Nanobody substitutions against a DUF4406 domain-containing protein

The target is a DUF4406 domain-containing protein: MKVYVAGPMTGLPEFNYPAFYAAAEQLAAVGIEPINPARESGREGCSTWLDYMRASLLDIAECDGIATLPGWGDSRGAALEVHIARSLDLPVRPVEAWLEVAS

The starting nanobody, numbered sequentially like the target, is: QWQLVESGGGLVQAGGSLRLSCTASGFTSSILYTAWYRQTAGNEREWVAFILSLGSIHYAKSVKGRFTISRDNAKNTVYLQMNSLKPEDTAVYYCATLTSINVEEREYHWGQGTPVTVSS

Computed backbone of the complex, before any changes:
Amino acid sequence: MKVYVAGPMTGLPEFNYPAFYAAAEQLAAVGIEPINPARESGREGCSTWLDYMRASLLDIAECDGIATLPGWGDSRGAALEVHIARSLDLPVRPVEAWLEVAS
Amino acid sequence: QWQLVESGGGLVQAGGSLRLSCTASGFTSSILYTAWYRQTAGNEREWVAFILSLGSIHYAKSVKGRFTISRDNAKNTVYLQMNSLKPEDTAVYYCATLTSINVEEREYHWGQGTPVTVSS
Repeated sequence: MKVYVAGPMTGLPEFNYPAFYAAAEQLAAVGIEPINPARESGREGCSTWLDYMRASLLDIAECDGIATLPGWGDSRGAALEVHIARSLDLPVRPVEAWLEVAS
Repeated sequence: QWQLVESGGGLVQAGGSLRLSCTASGFTSSILYTAWYRQTAGNEREWVAFILSLGSIHYAKSVKGRFTISRDNAKNTVYLQMNSLKPEDTAVYYCATLTSINVEEREYHWGQGTPVTVSS
């Protein structure tokens, strides 16, 4: 089961990257395959918001759901990701809710 | 009554080295990661290196190959070894932890900061 981590990450000096990696580590520990947009693989050529958004949409197309970090609703990118996932009838839940279900 | 205490900052010439320490005490919740951030005047804090609870390590591109993060669990201390320092590494360095990913209970904990000045 692949779950995409969605949260605020844009425009700032990468302040929230540790939170993405921490969420991915916690999901992996309970047997969920985390898809972490903060990872370098698949993003080597990204420089603009649109570049990162395209990479993220490709990731989401292969996922079974979204795990949200706090503040996602105030992030343009994360809000779009959640909207798309909900429109595809994919489950969208906070990271901790995914951890509880899997355990 | 938790504490994060940074130490090891100072003045050093370009090409030099410093070792920063962050000692944690008084935490009642599990620590999910410990990270080093830095901040220059007029800018937001940026992460430099972090170590996750299960031990994986990540570096910002600007410091990869020059900085090394490590952890001593017996001393509850995380270290940042900074080698080949450049004037652009001049900043206040902060230790930070995250103890919960729960939306309502998530707490970022910050140290007071330790200044580092790299002179040319």

Nothing here is measured; every structure and outcome is a prediction.

The first mutant changes phenylalanine 50 to methionine in CDR2, where the ring rests on target Pro18 and Tyr21. This likely makes a tighter binder, and it becomes the current lead. Methionine keeps both contacts, while binder Leu32 reaches target Ala22 and Gln26 and a few contacts elsewhere disappear. A flexible side chain may let this particular design settle differently.

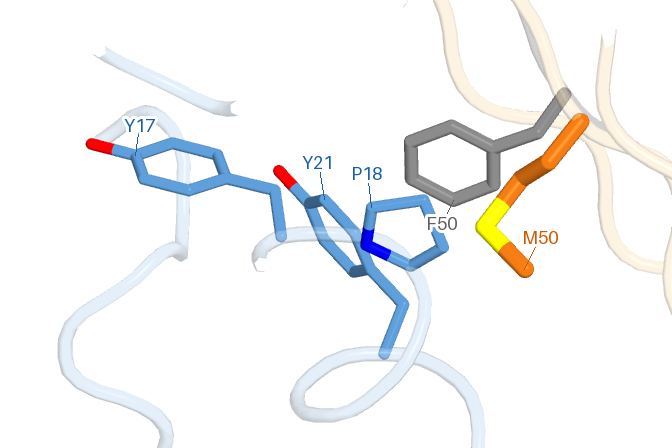
Phenylalanine 50 (gray) to methionine (orange), with target Tyr17, Pro18 and Tyr21 in blue. These views use one predicted model apiece and draw its polar contacts as dashes; a bond that most other predictions lack is treated as absent in the text.

Next, methionine 50 to isoleucine alters the same contact with target Pro18 and Tyr21. This mutant is predicted to underperform the current lead. Isoleucine touches only Pro18, perhaps because its shorter, branched chain cannot span both residues.

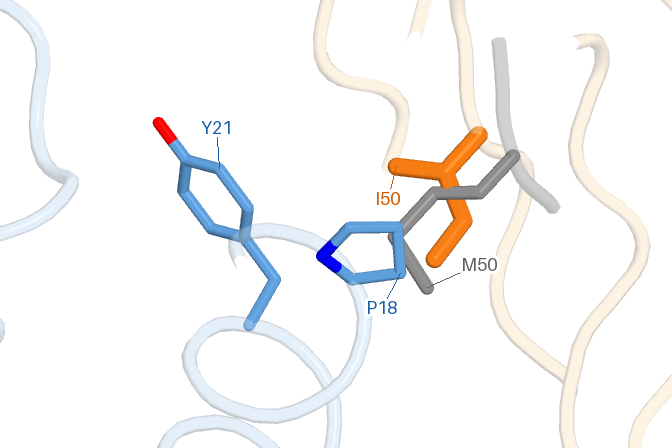
Methionine 50 to isoleucine, beside target Pro18 and Tyr21.

Another mutant combines leucine 52 to phenylalanine in CDR2 with isoleucine 101 to tryptophan, glutamate 104 to tyrosine and arginine 106 to asparagine in CDR3. Leu52 touches target Ala22 and Glu25, Ile101 meets target Ala23 and Val95, and the others graze target Pro70. The target is expected to find this a far looser partner. No reliable binding orientation emerges; three added aromatics may crowd the site.

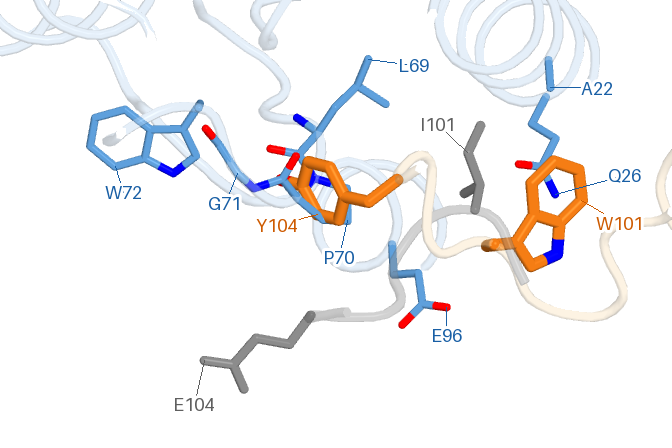
Isoleucine 101 to tryptophan and glutamate 104 to tyrosine, overlaid on the lead's pose near target Ala22 and Pro70.

Leucine 52 to asparagine, serine 56 to lysine, valine 103 to tryptophan and glutamate 104 to leucine come together. Leu52 lies against target Ala22 and Glu25, Ser56 hydrogen bonds to that glutamate, and the CDR3 pair brushes target Pro70. The set likely makes a much looser binder. It cannot be placed confidently, so no single cause stands out.

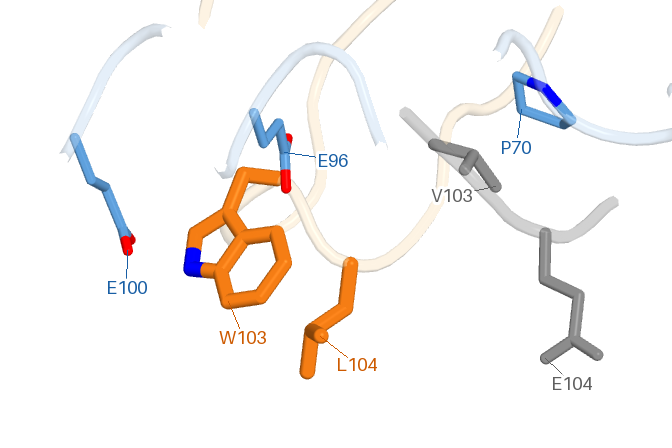
Valine 103 to tryptophan and glutamate 104 to leucine, overlaid on the lead's pose near target Pro70 and Glu96.

Histidine 58 to lysine replaces a CDR2 ring lying against target Tyr21. In predicted binding, this mutant falls far behind the current lead. Lysine still reaches Tyr21, but binder Ser56 loses its bond to target Glu25. A compact ring probably suits the tyrosine better than a mobile, charged chain.

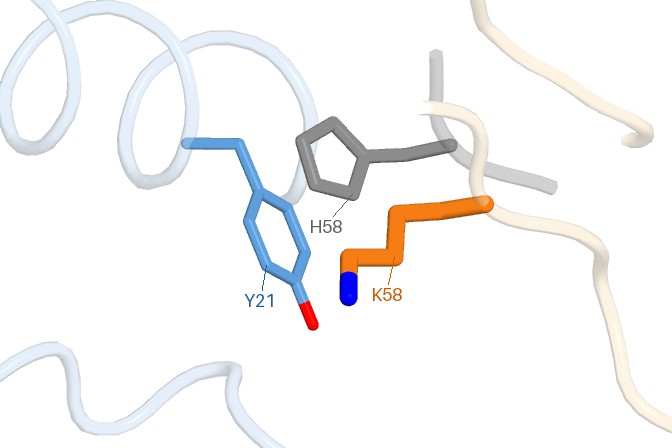
Histidine 58 to lysine, beside target Tyr21.

Valine 103 to isoleucine enlarges a CDR3 residue that skims target Pro70. The target is expected to find this an essentially unchanged partner, and the current lead stays. Binder Lys64 gains contact with target Glu40, but isoleucine itself remains peripheral, so its extra carbon presumably buries little.

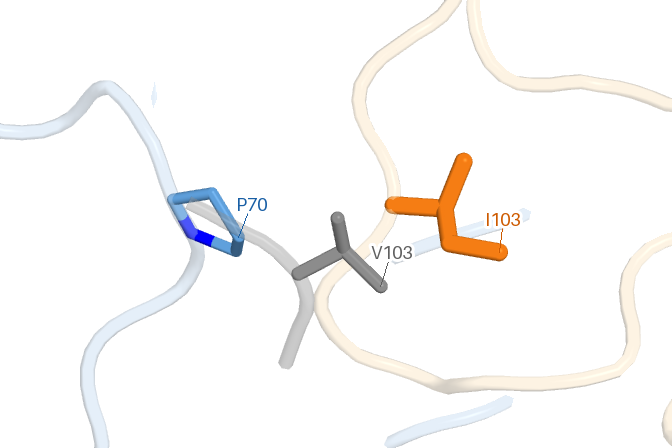
Valine 103 to isoleucine, beside target Pro70.

Histidine 58 to tyrosine changes the ring facing target Tyr21. This likely makes a looser binder than the current lead. Tyrosine keeps the contact, but binder Leu32 leaves target Ala22 and Gln26, suggesting that the larger ring shifts the nanobody.

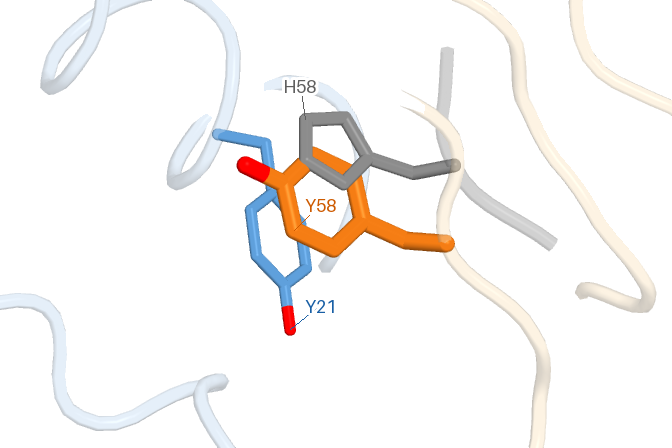
Histidine 58 to tyrosine, beside target Tyr21.

The next mutant carries tyrosine 33 to valine in CDR1, leucine 52 to proline, asparagine 102 to serine and arginine 106 to tyrosine. On the target, the old residues respectively touch Pro18 and Ala22, Ala22 and Glu25, Glu96, and, faintly, Pro70. It roughly matches the current lead in predicted binding and is not kept. Val33 retains only target Pro18, and Pro52 and Ser102 disengage. Possibly compensating, Tyr106 covers target Ala19 and Pro70, and binder Leu98 reaches that alanine too.

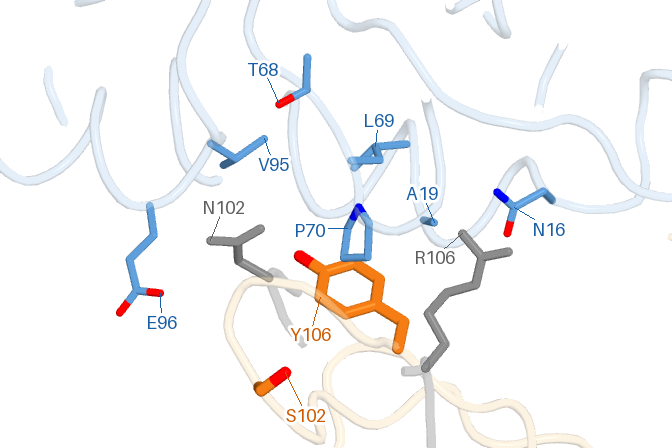
Arginine 106 to tyrosine and asparagine 102 to serine, near target Ala19, Pro70 and Glu96.

Now take leucine 32 to phenylalanine, leucine 52 to phenylalanine, histidine 58 to proline and tyrosine 108 to phenylalanine. The first three positions cover target Tyr21, Ala22, Glu25 and Gln26, while Tyr108 grazes target Asn16. The target is predicted to find this a far looser partner. No dependable complex results; extra bulk against the helix or a proline distorting CDR2 could be responsible.

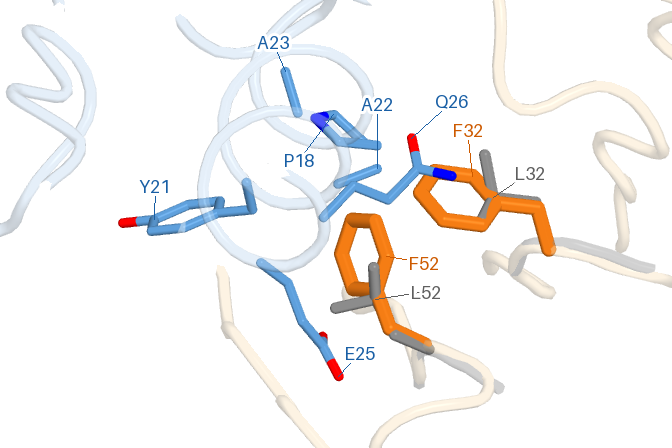
Leucines 32 and 52 to phenylalanine, overlaid on the lead's pose near target Ala22, Glu25 and Gln26.

Methionine 50 to phenylalanine comes with isoleucine 57 to threonine, isoleucine 101 to valine and arginine 106 to isoleucine. Met50 touches target Pro18 and Tyr21, Ile57 nothing consistently, Ile101 target Ala23 and Val95, and Arg106 just the edge of target Pro70. Together they likely make a much looser binder. Yet Phe50 keeps both contacts, Val101 meets target Leu69 and Val95, and Ile106 rests on target Pro70. The contacts do not explain the drop.

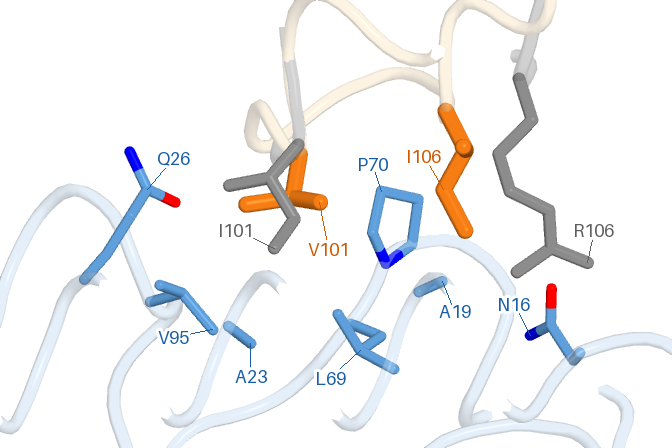
Isoleucine 101 to valine and arginine 106 to isoleucine, near target Leu69, Pro70 and Val95.

Another combination is tyrosine 33 to alanine, methionine 50 to phenylalanine, serine 56 to glycine and arginine 106 to glutamine. Tyr33 and Met50 together cover target Pro18, Tyr21 and Ala22, Ser56 bonds to target Glu25, and Arg106 brushes target Pro70. This mutant is predicted to outperform the current lead by far, and all four substitutions carry forward.

Phe50 now spans target Tyr17, Pro18 and Tyr21, Gln106 rests on target Pro70, and the backbones of binder Leu54, Gly55 and Gly56 all hydrogen bond to target Glu25. Alanine may make room for the phenyl ring, and glycine may let the loop curl around the carboxylate, though no substitution is tested alone here.

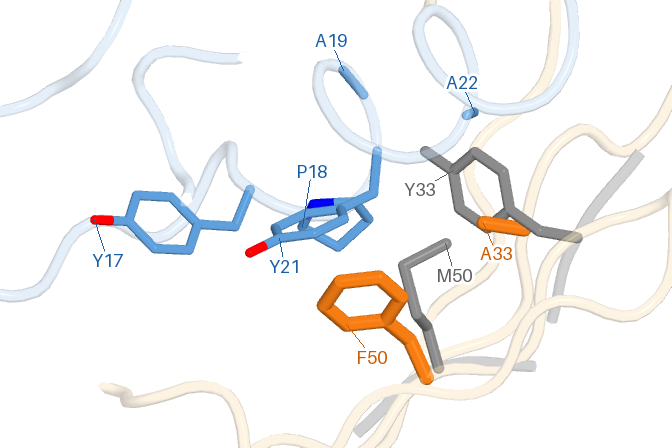
Methionine 50 to phenylalanine and tyrosine 33 to alanine, near target Tyr17, Pro18 and Tyr21.

On this background come leucine 52 to threonine, isoleucine 57 to threonine, histidine 58 to tyrosine and glutamate 105 to lysine. Leu52 touches target Tyr21, Ala22 and Glu25, His58 shares that tyrosine, Ile57 has no regular partner, and Glu105 skims target Pro70. The target is expected to find this an equivalent partner, so the current lead stays. Thr52 and Tyr58 hydrogen bond to target Glu25 while the loop's backbone bonds disappear, plausibly an even trade.

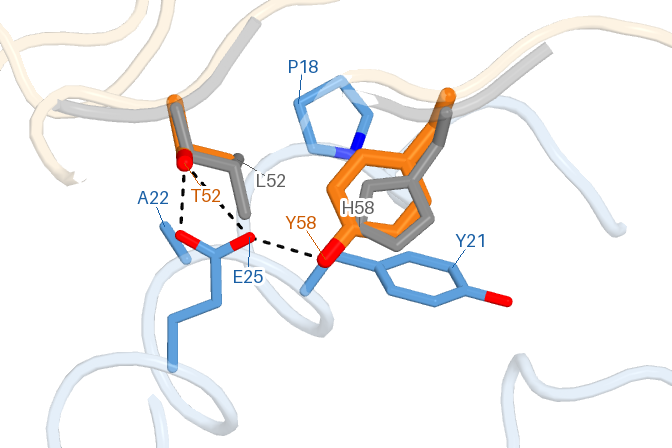
Leucine 52 to threonine and histidine 58 to tyrosine, near target Tyr21 and Glu25.

Next are leucine 52 to lysine, serine 53 to glutamine, valine 103 to alanine and glutamate 104 to phenylalanine. Leu52 sits on the target helix, Ser53 grazes its Glu25, Val103 meets target Glu96, and Glu104 brushes target Pro70 and Gly71. These likely make a far looser binder. The binding arrangement is uncertain; lysine may suit leucine's partly nonpolar site poorly despite the nearby glutamate.

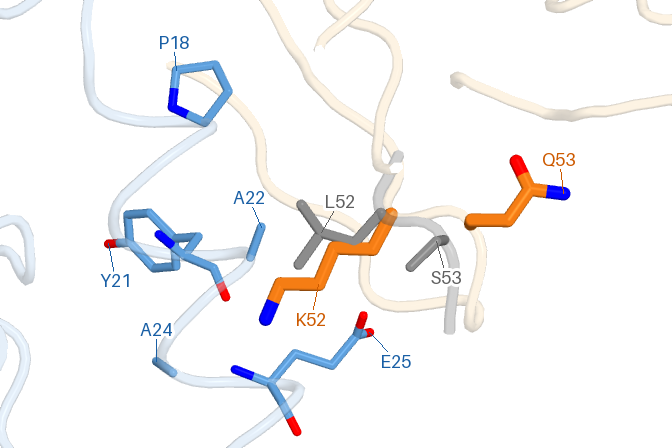
Leucine 52 to lysine and serine 53 to glutamine, overlaid on the lead's pose near target Tyr21, Ala22 and Glu25.

Alanine 35 to proline joins leucine 52 to phenylalanine, leucine 54 to glycine and glutamate 104 to aspartate. Both leucines touch target Glu25, while Ala35 skims target Pro18 and Glu104 target Pro70 and Gly71. This mutant trails the current lead badly in predicted binding. Pro35 and Phe52 contact the target, but Gly54 and Asp104 disengage. The backbone bonds to target Glu25 vanish without replacement, probably contributing to the loss.

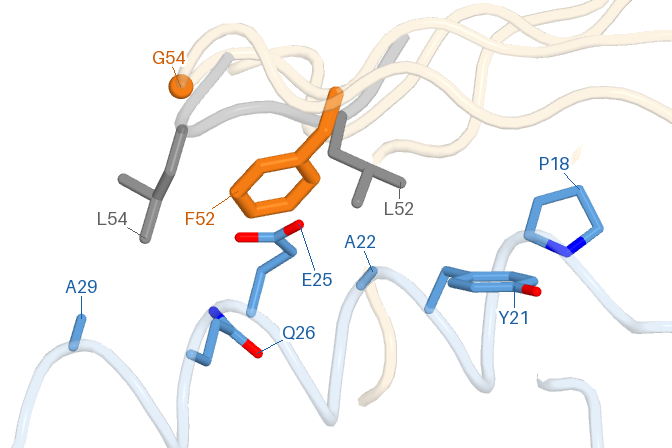
Leucine 52 to phenylalanine and leucine 54 to glycine, near target Ala22 and Glu25.

Consider alanine 35 to isoleucine, leucines 52 and 54 to tyrosine, and glutamate 105 to phenylalanine. The leucines meet the target helix around Glu25, while Ala35 and Glu105 lightly touch target Pro18 and Pro70, respectively. The target is expected to find this a much looser partner. No trustworthy placement appears, perhaps because four larger side chains overfill the interface.

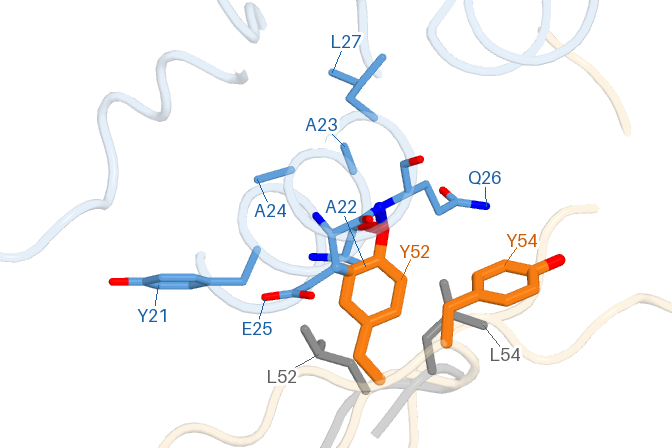
Leucines 52 and 54 to tyrosine, overlaid on the lead's pose near target Tyr21, Glu25 and Gln26.

Leucine 54 to serine changes a residue that both leans on target Glu25 and bonds to it through the backbone. This likely makes a looser binder than the current lead. Serine forms its own hydrogen bond to Glu25, but the packing and the backbone bonds from binder positions 54 to 56 go. Leucine may help hold the loop in shape.

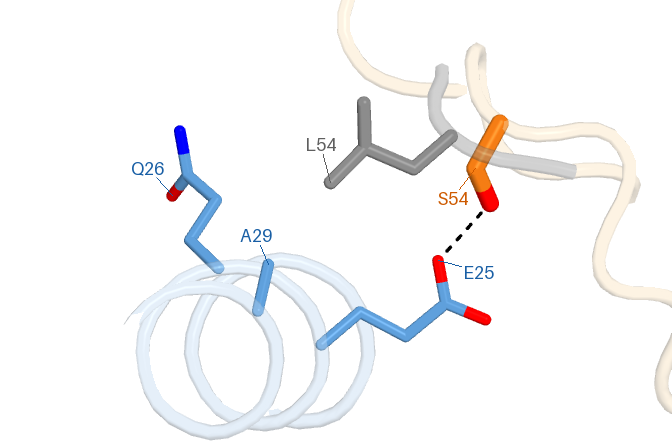
Leucine 54 to serine, near target Glu25, Gln26 and Ala29.

Phenylalanine 50 to serine accompanies glutamate 104 to phenylalanine, glutamine 106 to tyrosine and tyrosine 108 to alanine. Phe50 covers target Tyr17, Pro18 and Tyr21, Glu104 and Gln106 lie by target Pro70, and Tyr108 bonds to target Asn16 and touches Pro18. This mutant is predicted to underperform the current lead greatly. It finds no convincing pose, plausibly because two aromatics around target Pro18 are gone.

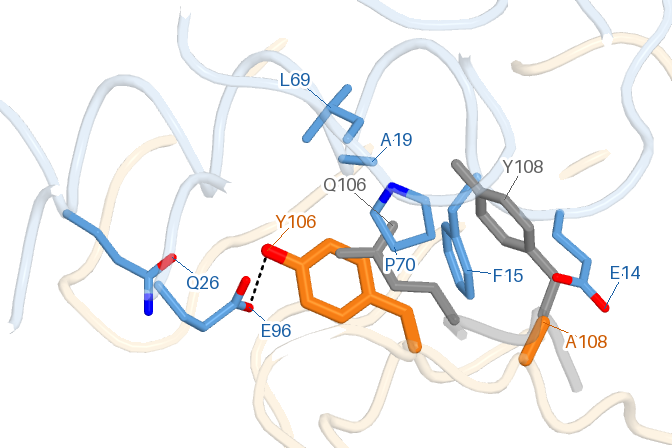
Glutamine 106 to tyrosine and tyrosine 108 to alanine, overlaid on the lead's pose near target Phe15, Ala19 and Pro70.

The best design carries Ala33, Gly56 and Gln106, with the starting Phe50 restored, and is predicted to bind far better than the start: QWQLVESGGGLVQAGGSLRLSCTASGFTSSILATAWYRQTAGNEREWVAFILSLGGIHYAKSVKGRFTISRDNAKNTVYLQMNSLKPEDTAVYYCATLTSINVEEQEYHWGQGTPVTVSS

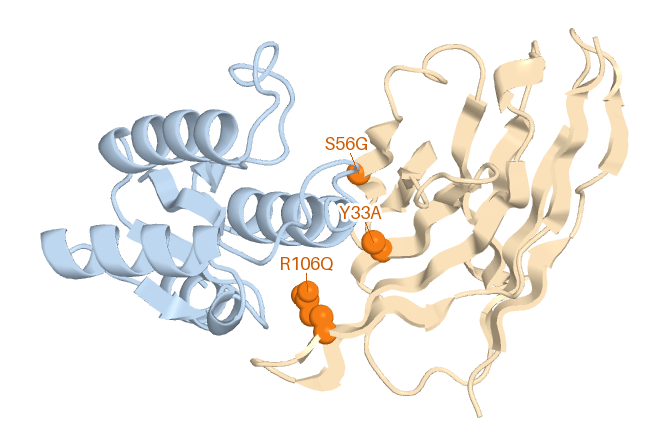
The final complex, with the target pale blue, the binder pale orange and side chains that differ from the start as orange spheres.

The predictions favor an aromatic binder surface over target residues 14 to 21. Framework Tyr37 and Trp110 meet target Phe15, Trp47 meets target Glu14 and Tyr17, and Tyr108 bonds to target Asn16. Binder position 50 should span target Pro18 and Tyr21: methionine does better alongside Tyr33, while the best design pairs phenylalanine with Ala33. At binder position 58, histidine beats lysine or tyrosine introduced alone.

They also favor hydrogen bond donors around target Glu25, supplied by the backbone of binder Leu54, Gly55 and Gly56, with Leu52 packed nearby. Hydroxyls at binder positions 52 and 58 appear to be a comparable alternative. In CDR3, Leu98, Val103 and Gln106 offer moderately sized side chains to target Ala19, Glu96 and Pro70, with some room for variation. The predictions argue against shortening binder residues 50 or 54, removing the bonds to target Glu25 without replacement, and adding several bulky side chains at once.